# A minibinder against a GNAT family N-acetyltransferase

The target was a GNAT family N-acetyltransferase from Enterobacterales. Its site combined a pocket lined largely by strand residues, a neighbouring helix with exposed nonpolar side chains, and a rim of charged loops.

Target sequence: MPVRLATETDAAALIALDSVAQHEPPRAAQIRTWCGQGICYLAEEQGVVMGYGVLHYHFFGCGFIEMLMIGERYRRRGVGQALIAALKSHCRHPKLFTSTNRSNLPMQRLLLNAGFVASGQIDNLDDGDPERVFFIPAR

Starting binder, 76 residues: MDDEDHIIVVVKLKKGKFEYFEFYIFKKDDREKAEELAEEYRKKGAKAEILTYEEVDKFLDERGDDFFYDHRRRRR

A model of the two together, with the target as the first chain:
């Protein structure tokens, strides 16, 4: 599954894909910012954008996956695993982290299946639903 | 570090033609609250079940990334 760097011209398609962006203007603005910063990668097949992932280096200097989003219509196609593999291969730092809510069991399963291991917890971001941190060596 | 003392309310929801699932984690001794939440969703026409971590784990393993489409739960 092809994964490439998104540009600003891709932002409209990613915003249309992202269910949160349809109802929350800050997410749409954030997608435009990520595309403009050159840190957003998209998965596509036959010209159809299916999902995106965001990789930056502002987690103690290590790689960090800020966002993975898969379009509702494109589930059951391995898009999440393809995005993770591509972000890992593009990561310039030997250490790659990400995080998600304790209640986001599907994302945690995807991360575990991709070879991430649990690497801590951050309380106080969401009441009763702590942020779980995950790690994988990227090299 | 999943806690064996927990149960999970799994809610099947629809968004247009597409189905997705929400997960709510409770301690086993809070089963009455889990059942109340499941009934609230059932009254709204959703399917809701109470499962163990093992049952949810098997459920997710069989379907890969089929249930995930949003990395970030909301912070409000």
């Amino acid at each position: 599954m092809p994964v490439r760097l998104a540009t600003e011209t891709d932002a409209a398609a990613l915003i249309a894909l992202d269910s949160v962006a349809q109802h929350e203007p800050p997410r749409a603005a954030q997608i435009r910012t990520w595309c403009g910063q050159g840190i957003c990668y998209l998965a596509e097949e036959q010209g159809v954008v299916m999902g995106y992932g965001v990789l930056h280096y502002h987690f103690f200097g290590c790689g960090f996956i800020e966002m993975l989003m898969i379009g509702e219509r494109y589930r059951r196609r391995g898009v999440g695993q393809a995005l993770i593999a591509a972000l890992k291969s593009h990561c310039r730092h030997p250490k790659l982290f990400t995080s998600t809510n304790r209640s986001n069991l599907p994302m945690q399963r995807l991360l575990l299946n991709a070879g991430f291991v649990a690497s801590g917890q951050i309380d106080n971001l969401d009441d009763g639903d702590p942020e779980r941190v995950f790690f994988i060596p990227a090299r | 570090m999943d806690d064996e003392d927990h149960i999970i309310v799994v809610v099947k929801l629809k968004k247009g033609k597409f189905e997705y699932f929400e997960f709510y984690i409770f301690k086993k001794d809070d089963r009455e609250k889990a059942e109340e939440l499941a009934e609230e969703y059932r009254k709204k026409g959703a399917k809701a079940e109470i499962l163990t971590y093992e049952e949810v784990d098997k459920f997710l393993d069989e379907r890969g990334d089929d249930f995930f489409y949003d990395h970030r739960r909301r912070r409000r």

At the outset, the binder's C-terminal tail placed His71 in the pocket, among target Ile65, Met67, Leu68 and Met107. The binder's strands and second helix covered target Leu105, Pro106 and Arg109. All structures and binding effects were model predictions, and experiments might show otherwise. Each round made substitutions in the parent, meaning the best binder up to that point.

## The pocket and its surroundings

Round 1 combined Leu13Val, Phe68Ile and His71Leu, and the modelled interface improved. Binder Leu71 gave up the histidine's side-chain hydrogen bonds but kept its packing and its backbone pairing with target Leu68, suggesting that a nonpolar side chain suited the pocket. Binder Ile68 lay against target Met69, while binder Tyr69 took over the former phenylalanine's contacts with target Ile70, Pro106 and Met107. Binder position 13 had no steady contact either way. The credit could not be divided, and all three substitutions were carried forward.

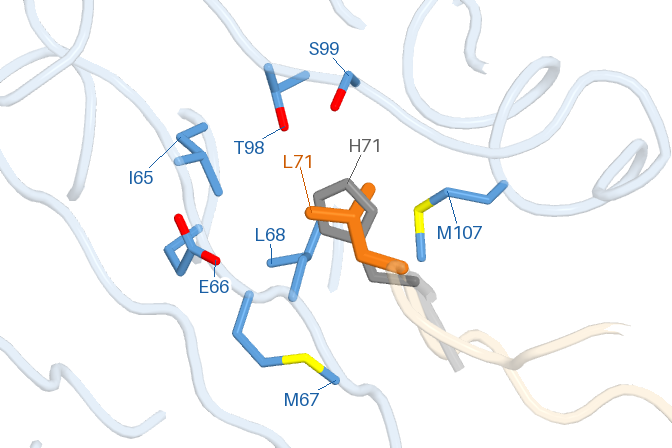
His71Leu among target Ile65, Met67, Leu68 and Met107, with the old side chain gray, the new one orange and target residues blue. Throughout, dashed lines are the polar contacts of just the one model drawn; the text follows the consensus of the predictions, so the two can differ.

Round 2 tried His6Phe and Lys17Glu, leaving the modelled interface about the same. On the binder's first strand, a hydrogen bond to target Arg102 became a packing contact, perhaps an even trade. Binder Lys17 had only grazed target Ala16, and the glutamate found no partner. The parent was retained.

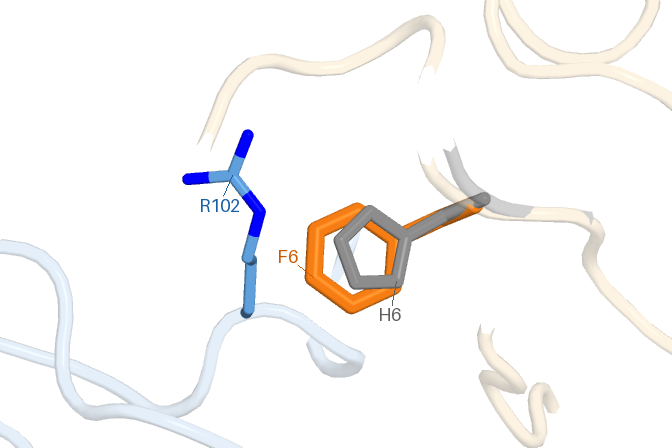
His6Phe beside target Arg102, with the old binder laid onto the new pose.

With Asp57Glu and Leu71His in round 3, the modelled interface deteriorated. Binder Glu57 added a salt bridge to target Arg109, and binder His71 recovered hydrogen bonds to target Thr98 and the Leu68 and Ser99 backbone, although binder Asp70 lost its bond to target Ser19. Read alongside round 1, this suggested that histidine's hydrogen bonds did not repay the cost of burying a polar ring.

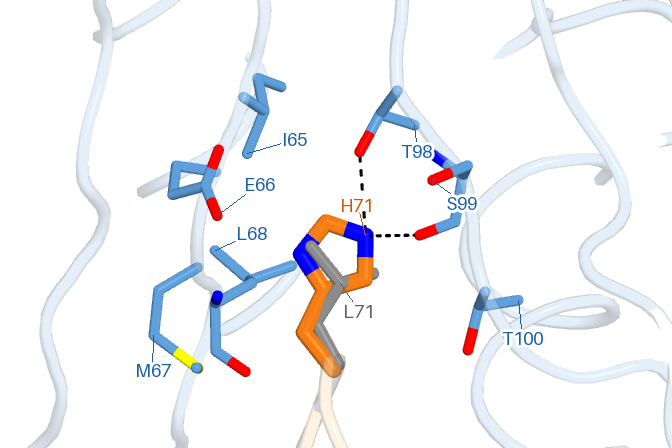
Leu71His near target Met67, Leu68, Thr98 and Ser99.

Round 4 introduced Tyr69Trp, Leu71Glu and Arg72Ala, and the modelled interface deteriorated. Binder Tyr69 had paired with the backbone of target Ile70, whereas the tryptophan only rested against target Asn104. The glutamate lost the leucine's pocket contacts, and the alanine could not reproduce the arginine's bonds to target Ser99 and Glu131. The pose shifted, and any of these losses could have contributed.

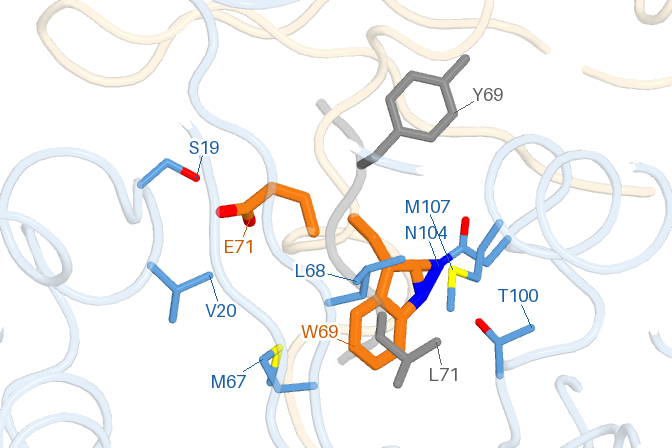
Tyr69Trp and Leu71Glu with target Val20, Met67, Leu68, Asn104 and Met107.

## The helix face around target Pro106

Leu60Tyr and Phe67Tyr followed in round 5, where the modelled interface deteriorated sharply. Both tyrosines kept their predecessors' packing on target Pro106, and binder Tyr67 added a backbone hydrogen bond to target Arg75. The contacts did not explain so large a decline.

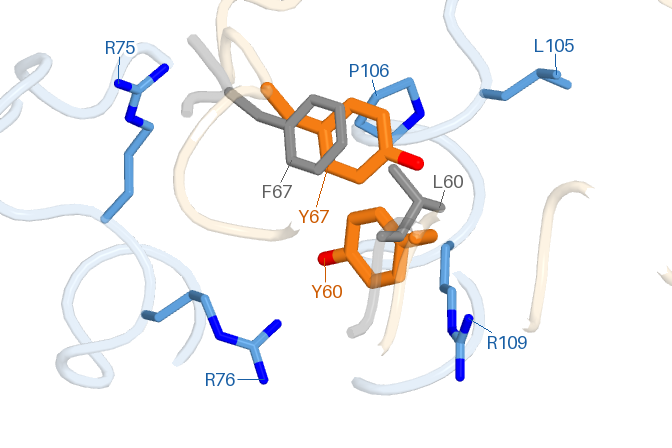
Leu60Tyr and Phe67Tyr near target Arg75, Pro106 and Arg109.

Round 6 paired Phe18Ala with Leu60Phe, and the modelled interface deteriorated. The alanine lost packing on target Ser19. Binder Phe60 additionally reached target Leu105, but binder Tyr53 lost that same partner and binder Asp57 lost its hydrogen bond to target Arg109. A ring at position 60 may have crowded this face, though neither aromatic residue was tested alone.

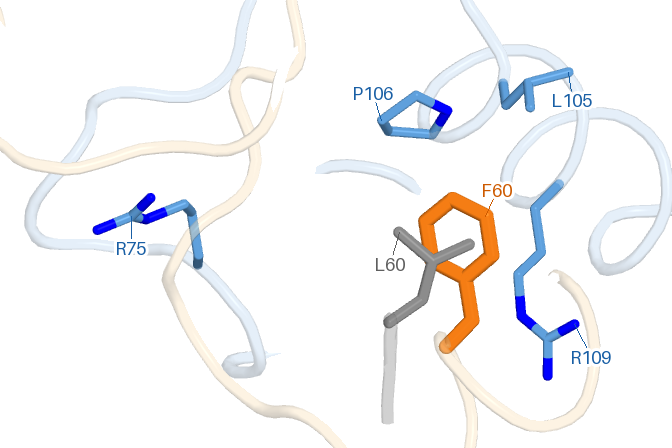
Leu60Phe beside target Leu105, Pro106 and Arg109.

## The charged rim and pocket entrance

In round 7, Asp65Leu and Arg72Ser made the modelled interface deteriorate severely. They removed salt bridges to target Arg76 and Glu131, respectively, and the short serine kept only the packing on target Met67. The binder shifted, losing strand contacts with target Arg102, Leu105 and Pro106. One or both charge pairs had probably helped hold the pose.

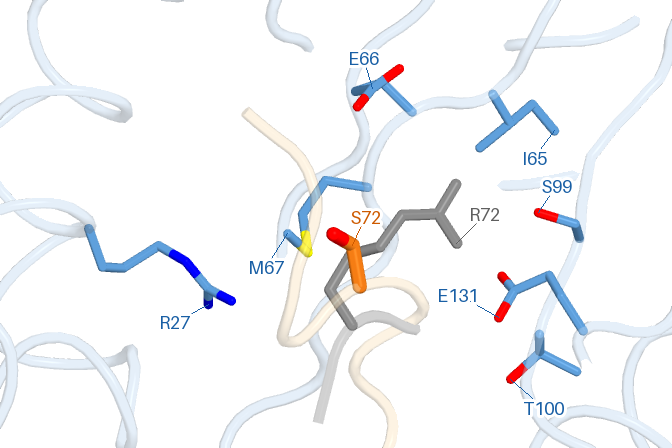
Arg72Ser with target Glu66, Met67, Ser99 and Glu131.

After Phe18Arg and Asp70Asn in round 8, the modelled interface was essentially unchanged. Binder Asp70 had formed a salt bridge with target Arg27 while sitting near the like charge of target Asp18. Asparagine hydrogen-bonded to both, plausibly giving up an attraction and a repulsion together. Binder Arg18 formed a salt bridge with target Glu72. Neither substitution was kept.

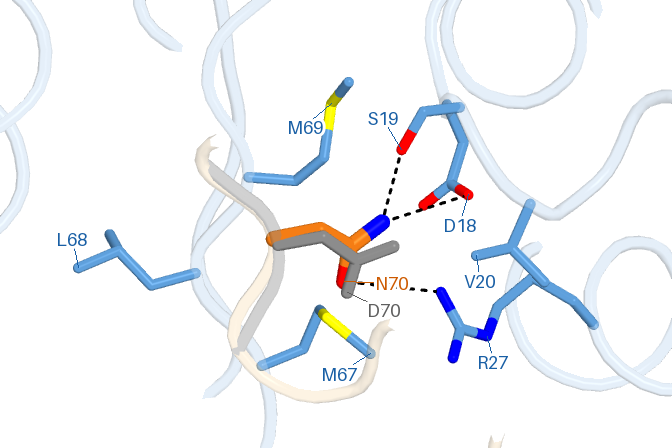
Asp70Asn among target Asp18, Ser19, Arg27 and Met69.

Round 9 brought Leu60Val and Leu71Glu, and the modelled interface deteriorated greatly. The binder could not be placed reliably, so there were no new contacts to interpret. Putting a charge where leucine had met nonpolar pocket walls was a plausible cause, as was shortening the side chain that had covered target Pro106 and Arg109.

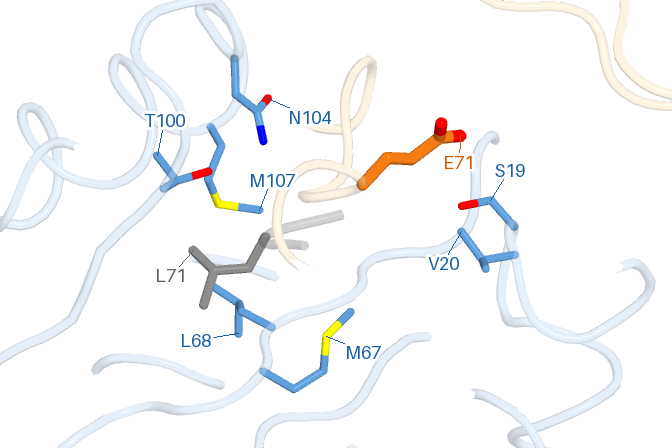
Leu71Glu near target Met67, Leu68 and Met107, with the variant laid onto the earlier design's pose.

Round 10 tested Tyr53Pro, Asp70His and Leu71Arg; the modelled interface deteriorated. In a shifted pose, binder Arg71 reached target Ser99 and Glu131 but lost the leucine's packing and backbone pairing. The histidine lacked the aspartate's bonds to target Ser19 and Arg27. The proline lost the tyrosine's contact with target Leu105 and may also have disturbed the binder's helix.

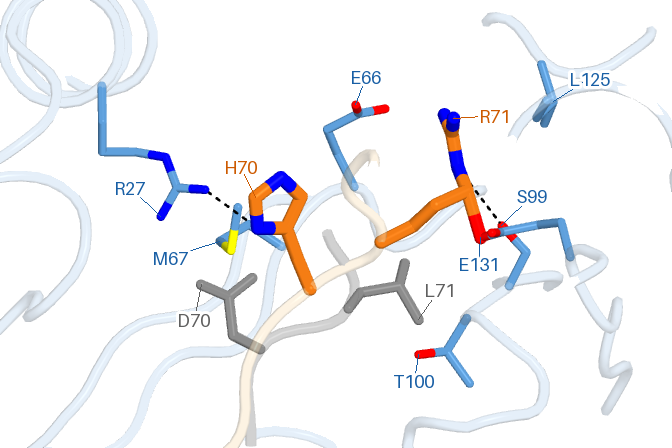
Leu71Arg and Asp70His with target Arg27, Met67, Ser99 and Glu131, the old binder laid onto the new pose.

## The flanks at target Glu72 and Leu105

Phe18Ile, Phe21Tyr and Leu51Met, in round 11, left the modelled interface much as it was. Binder position 18 exchanged packing on target Ser19 for Glu72, while the other two positions had no steady target contact before or after. The parent stayed in place.

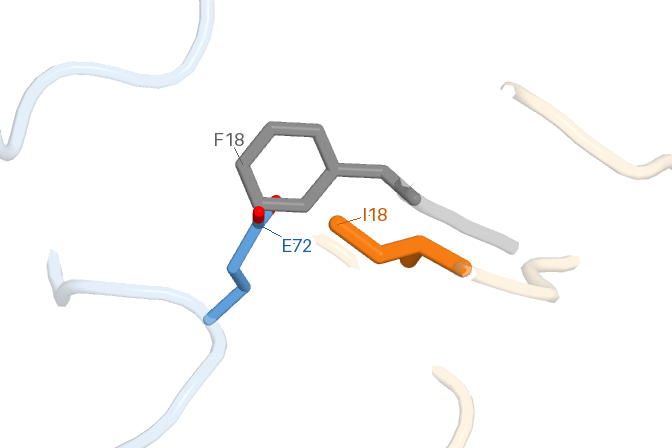
Phe18Ile beside target Glu72, with the old binder laid onto the new pose.

Round 12 introduced Ile8Trp and Asp57Trp, and the modelled interface held level. Binder Trp8 spread across target Arg102, Ser103 and Leu105, and binder Trp57 lay against target Leu105 and Arg109. Binder His6 and Tyr53 lost their contacts in the same area, so the large rings may simply have replaced existing interactions. They were not adopted.

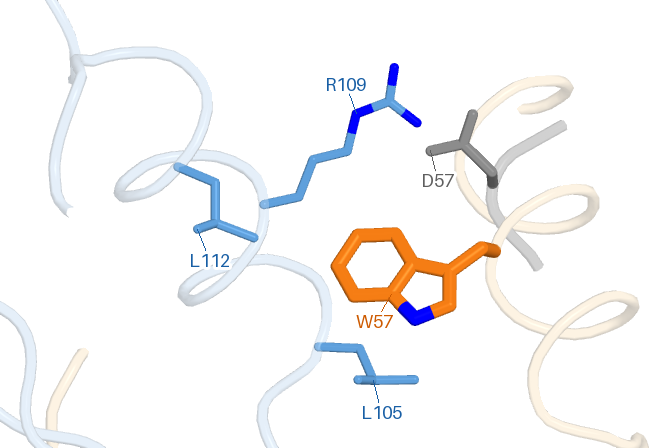
Asp57Trp near target Leu105, Arg109 and Leu112.

## Contacts along the binder's tail and helix

With Asp70Gln and Arg72Gln in round 13, the modelled interface deteriorated. The neutral amides lost the salt bridges to target Arg27 and Glu131, and binder Leu71 lost contact with target Thr100. Because a neutral residue at binder position 70 had been tolerated in round 8, removal of the arginine seemed the likelier cause.

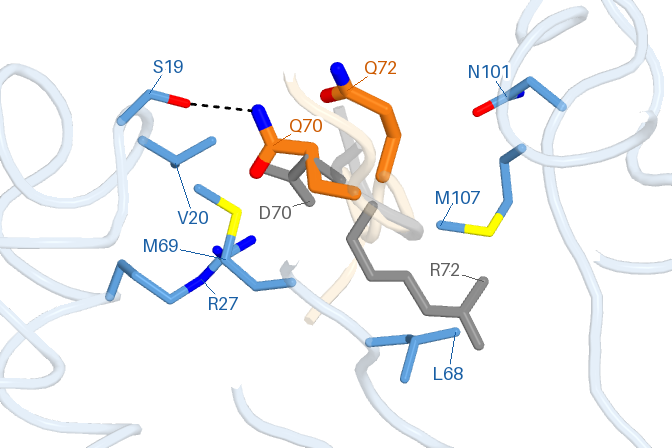
Asp70Gln and Arg72Gln with target Ser19, Arg27, Met69 and Asn101.

Round 14 combined Ile25Glu, Leu60Asp and Asp65Gln, and the modelled interface deteriorated. Binder Asp60 no longer covered target Pro106 and Arg109, binder Gln65 lost the salt bridge to target Arg76, and binder Glu25 traded packing on target Arg102 for a backbone hydrogen bond. Binder Asp57 and Asp61 also lost their bonds to target Arg109, consistent with a loosening of the helix contact.

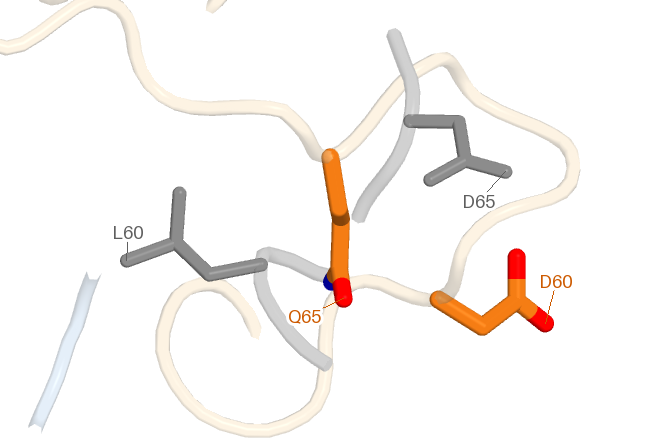
Leu60Asp and Asp65Gln, with the old binder laid onto the new pose and no target residue near enough to draw.

His6Leu and Leu71Arg came in round 15, and the modelled interface deteriorated. Binder Arg71 kept the backbone pairing and formed salt bridges with target Glu66 and Glu131, but lost the leucine's nonpolar contacts. It also bonded to the backbone of target Glu66 and Ser99 as binder Arg72 lost those bonds, suggesting competition between the arginines. Binder Leu6 only brushed target Arg102.

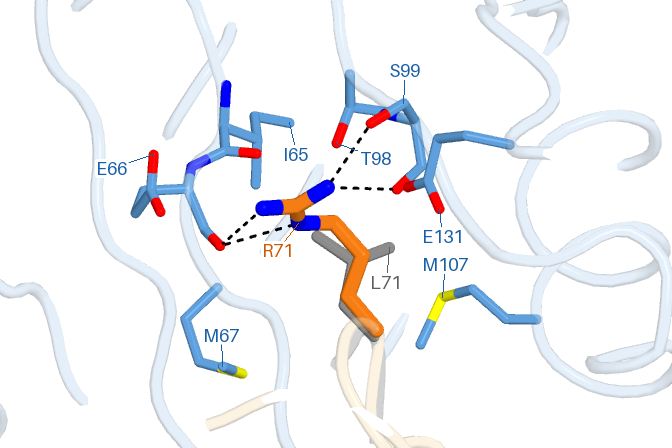
Leu71Arg among target Ile65, Glu66, Ser99 and Glu131.

## The binder's termini and the target's acidic loop

Round 16 made Phe18Thr, Ile25Tyr and Arg75Lys, and the modelled interface deteriorated markedly. The threonine lost packing on target Ser19, while the tyrosine stayed against target Arg102, which lost its hydrogen bond to binder His6. Binder position 75 had no steady contact with either side chain. These modest changes did not account for the size of the decline.

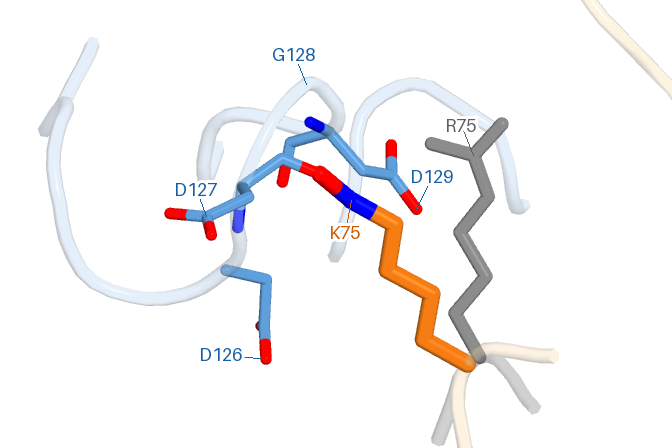
Arg75Lys near target Asp126, Asp127, Gly128 and Asp129.

With Met1Leu and Arg73Tyr in round 17, the modelled interface improved. Neither original residue had a steady contact; binder Leu1 now lay against target Leu105, and binder Tyr73 lightly touched target Asn101 and Asn104. Nearby, binder Arg75 gained packing on target Ser103 and a salt bridge to target Asp129, while binder Arg72 exchanged a hydrogen bond with target Arg27 for one with target Ile65. The benefit may therefore have come partly from a resettled tail. Both substitutions entered the parent.

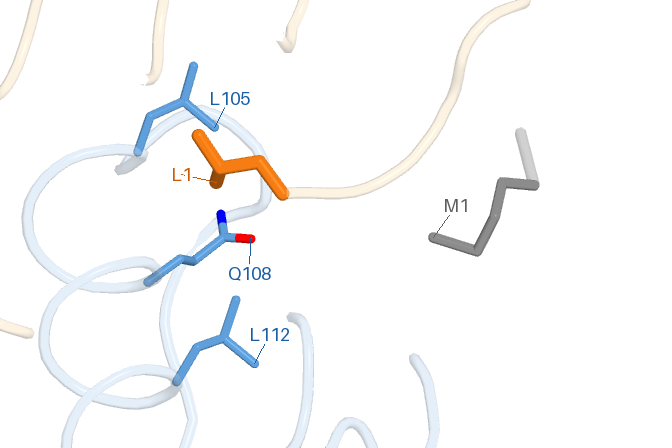
Met1Leu near target Leu105, Gln108 and Leu112, with the old binder laid onto the new pose.

Round 18 applied Asp2Tyr, Phe18Arg and Arg75His to that parent, and the modelled interface deteriorated. The histidine stayed against target Ser103 but lost the salt bridge to target Asp129. Binder Tyr2 reached target Leu105 as binder Ile8 and Tyr53 lost it. A new salt bridge from binder Arg18 to target Glu72 apparently did not compensate.

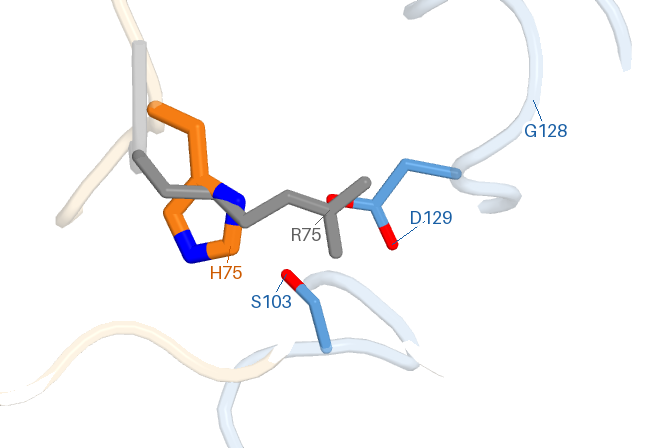
Arg75His beside target Ser103, Gly128 and Asp129.

## The whole interface

The best design came from round 17 and carried Met1Leu, Leu13Val, Phe68Ile, His71Leu and Arg73Tyr. Its modelled interface was greatly improved over the start and was predicted with confidence.

Final binder sequence: LDDEDHIIVVVKVKKGKFEYFEFYIFKKDDREKAEELAEEYRKKGAKAEILTYEEVDKFLDERGDDFIYDLRYRRR

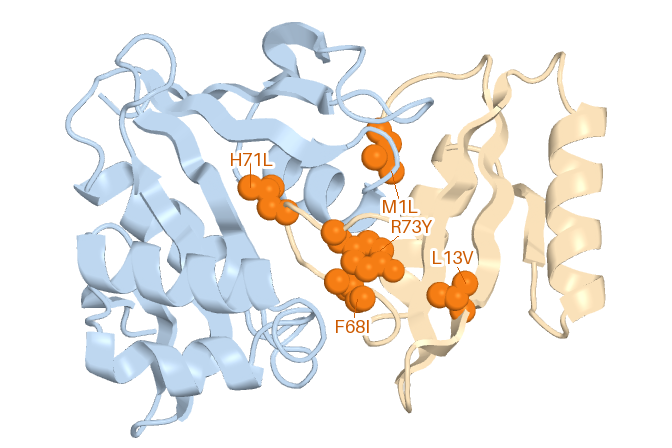
The final complex, with the target pale blue, the binder pale orange and side chains that differ from the start as orange spheres.

Since substitutions always came in groups, preferences at single positions remained inferences. The predictions favored an interface carried by binder positions 69 to 72, paired through the backbone with target Leu68 and Ile70. Within that stretch they favored tyrosine at 69 against target Pro106 and Met107, aspartate or asparagine at 70 near target Arg27, leucine at 71 in the pocket, and arginine at 72 reaching target Glu131. Around it, they favored binder Leu60 over target Pro106, nonpolar cover for target Leu105, aspartate at binder position 65 near the target's basic loop, and binder Arg75 facing target Asp129.

The predictions disfavored designs with histidine or a charged residue at binder position 71, a shorter neutral residue at 72, or an aromatic, smaller or acidic residue at 60. Larger rings at binder positions 6, 8 and 57, or an added salt bridge to target Glu72, brought no predicted gain in the combinations tried.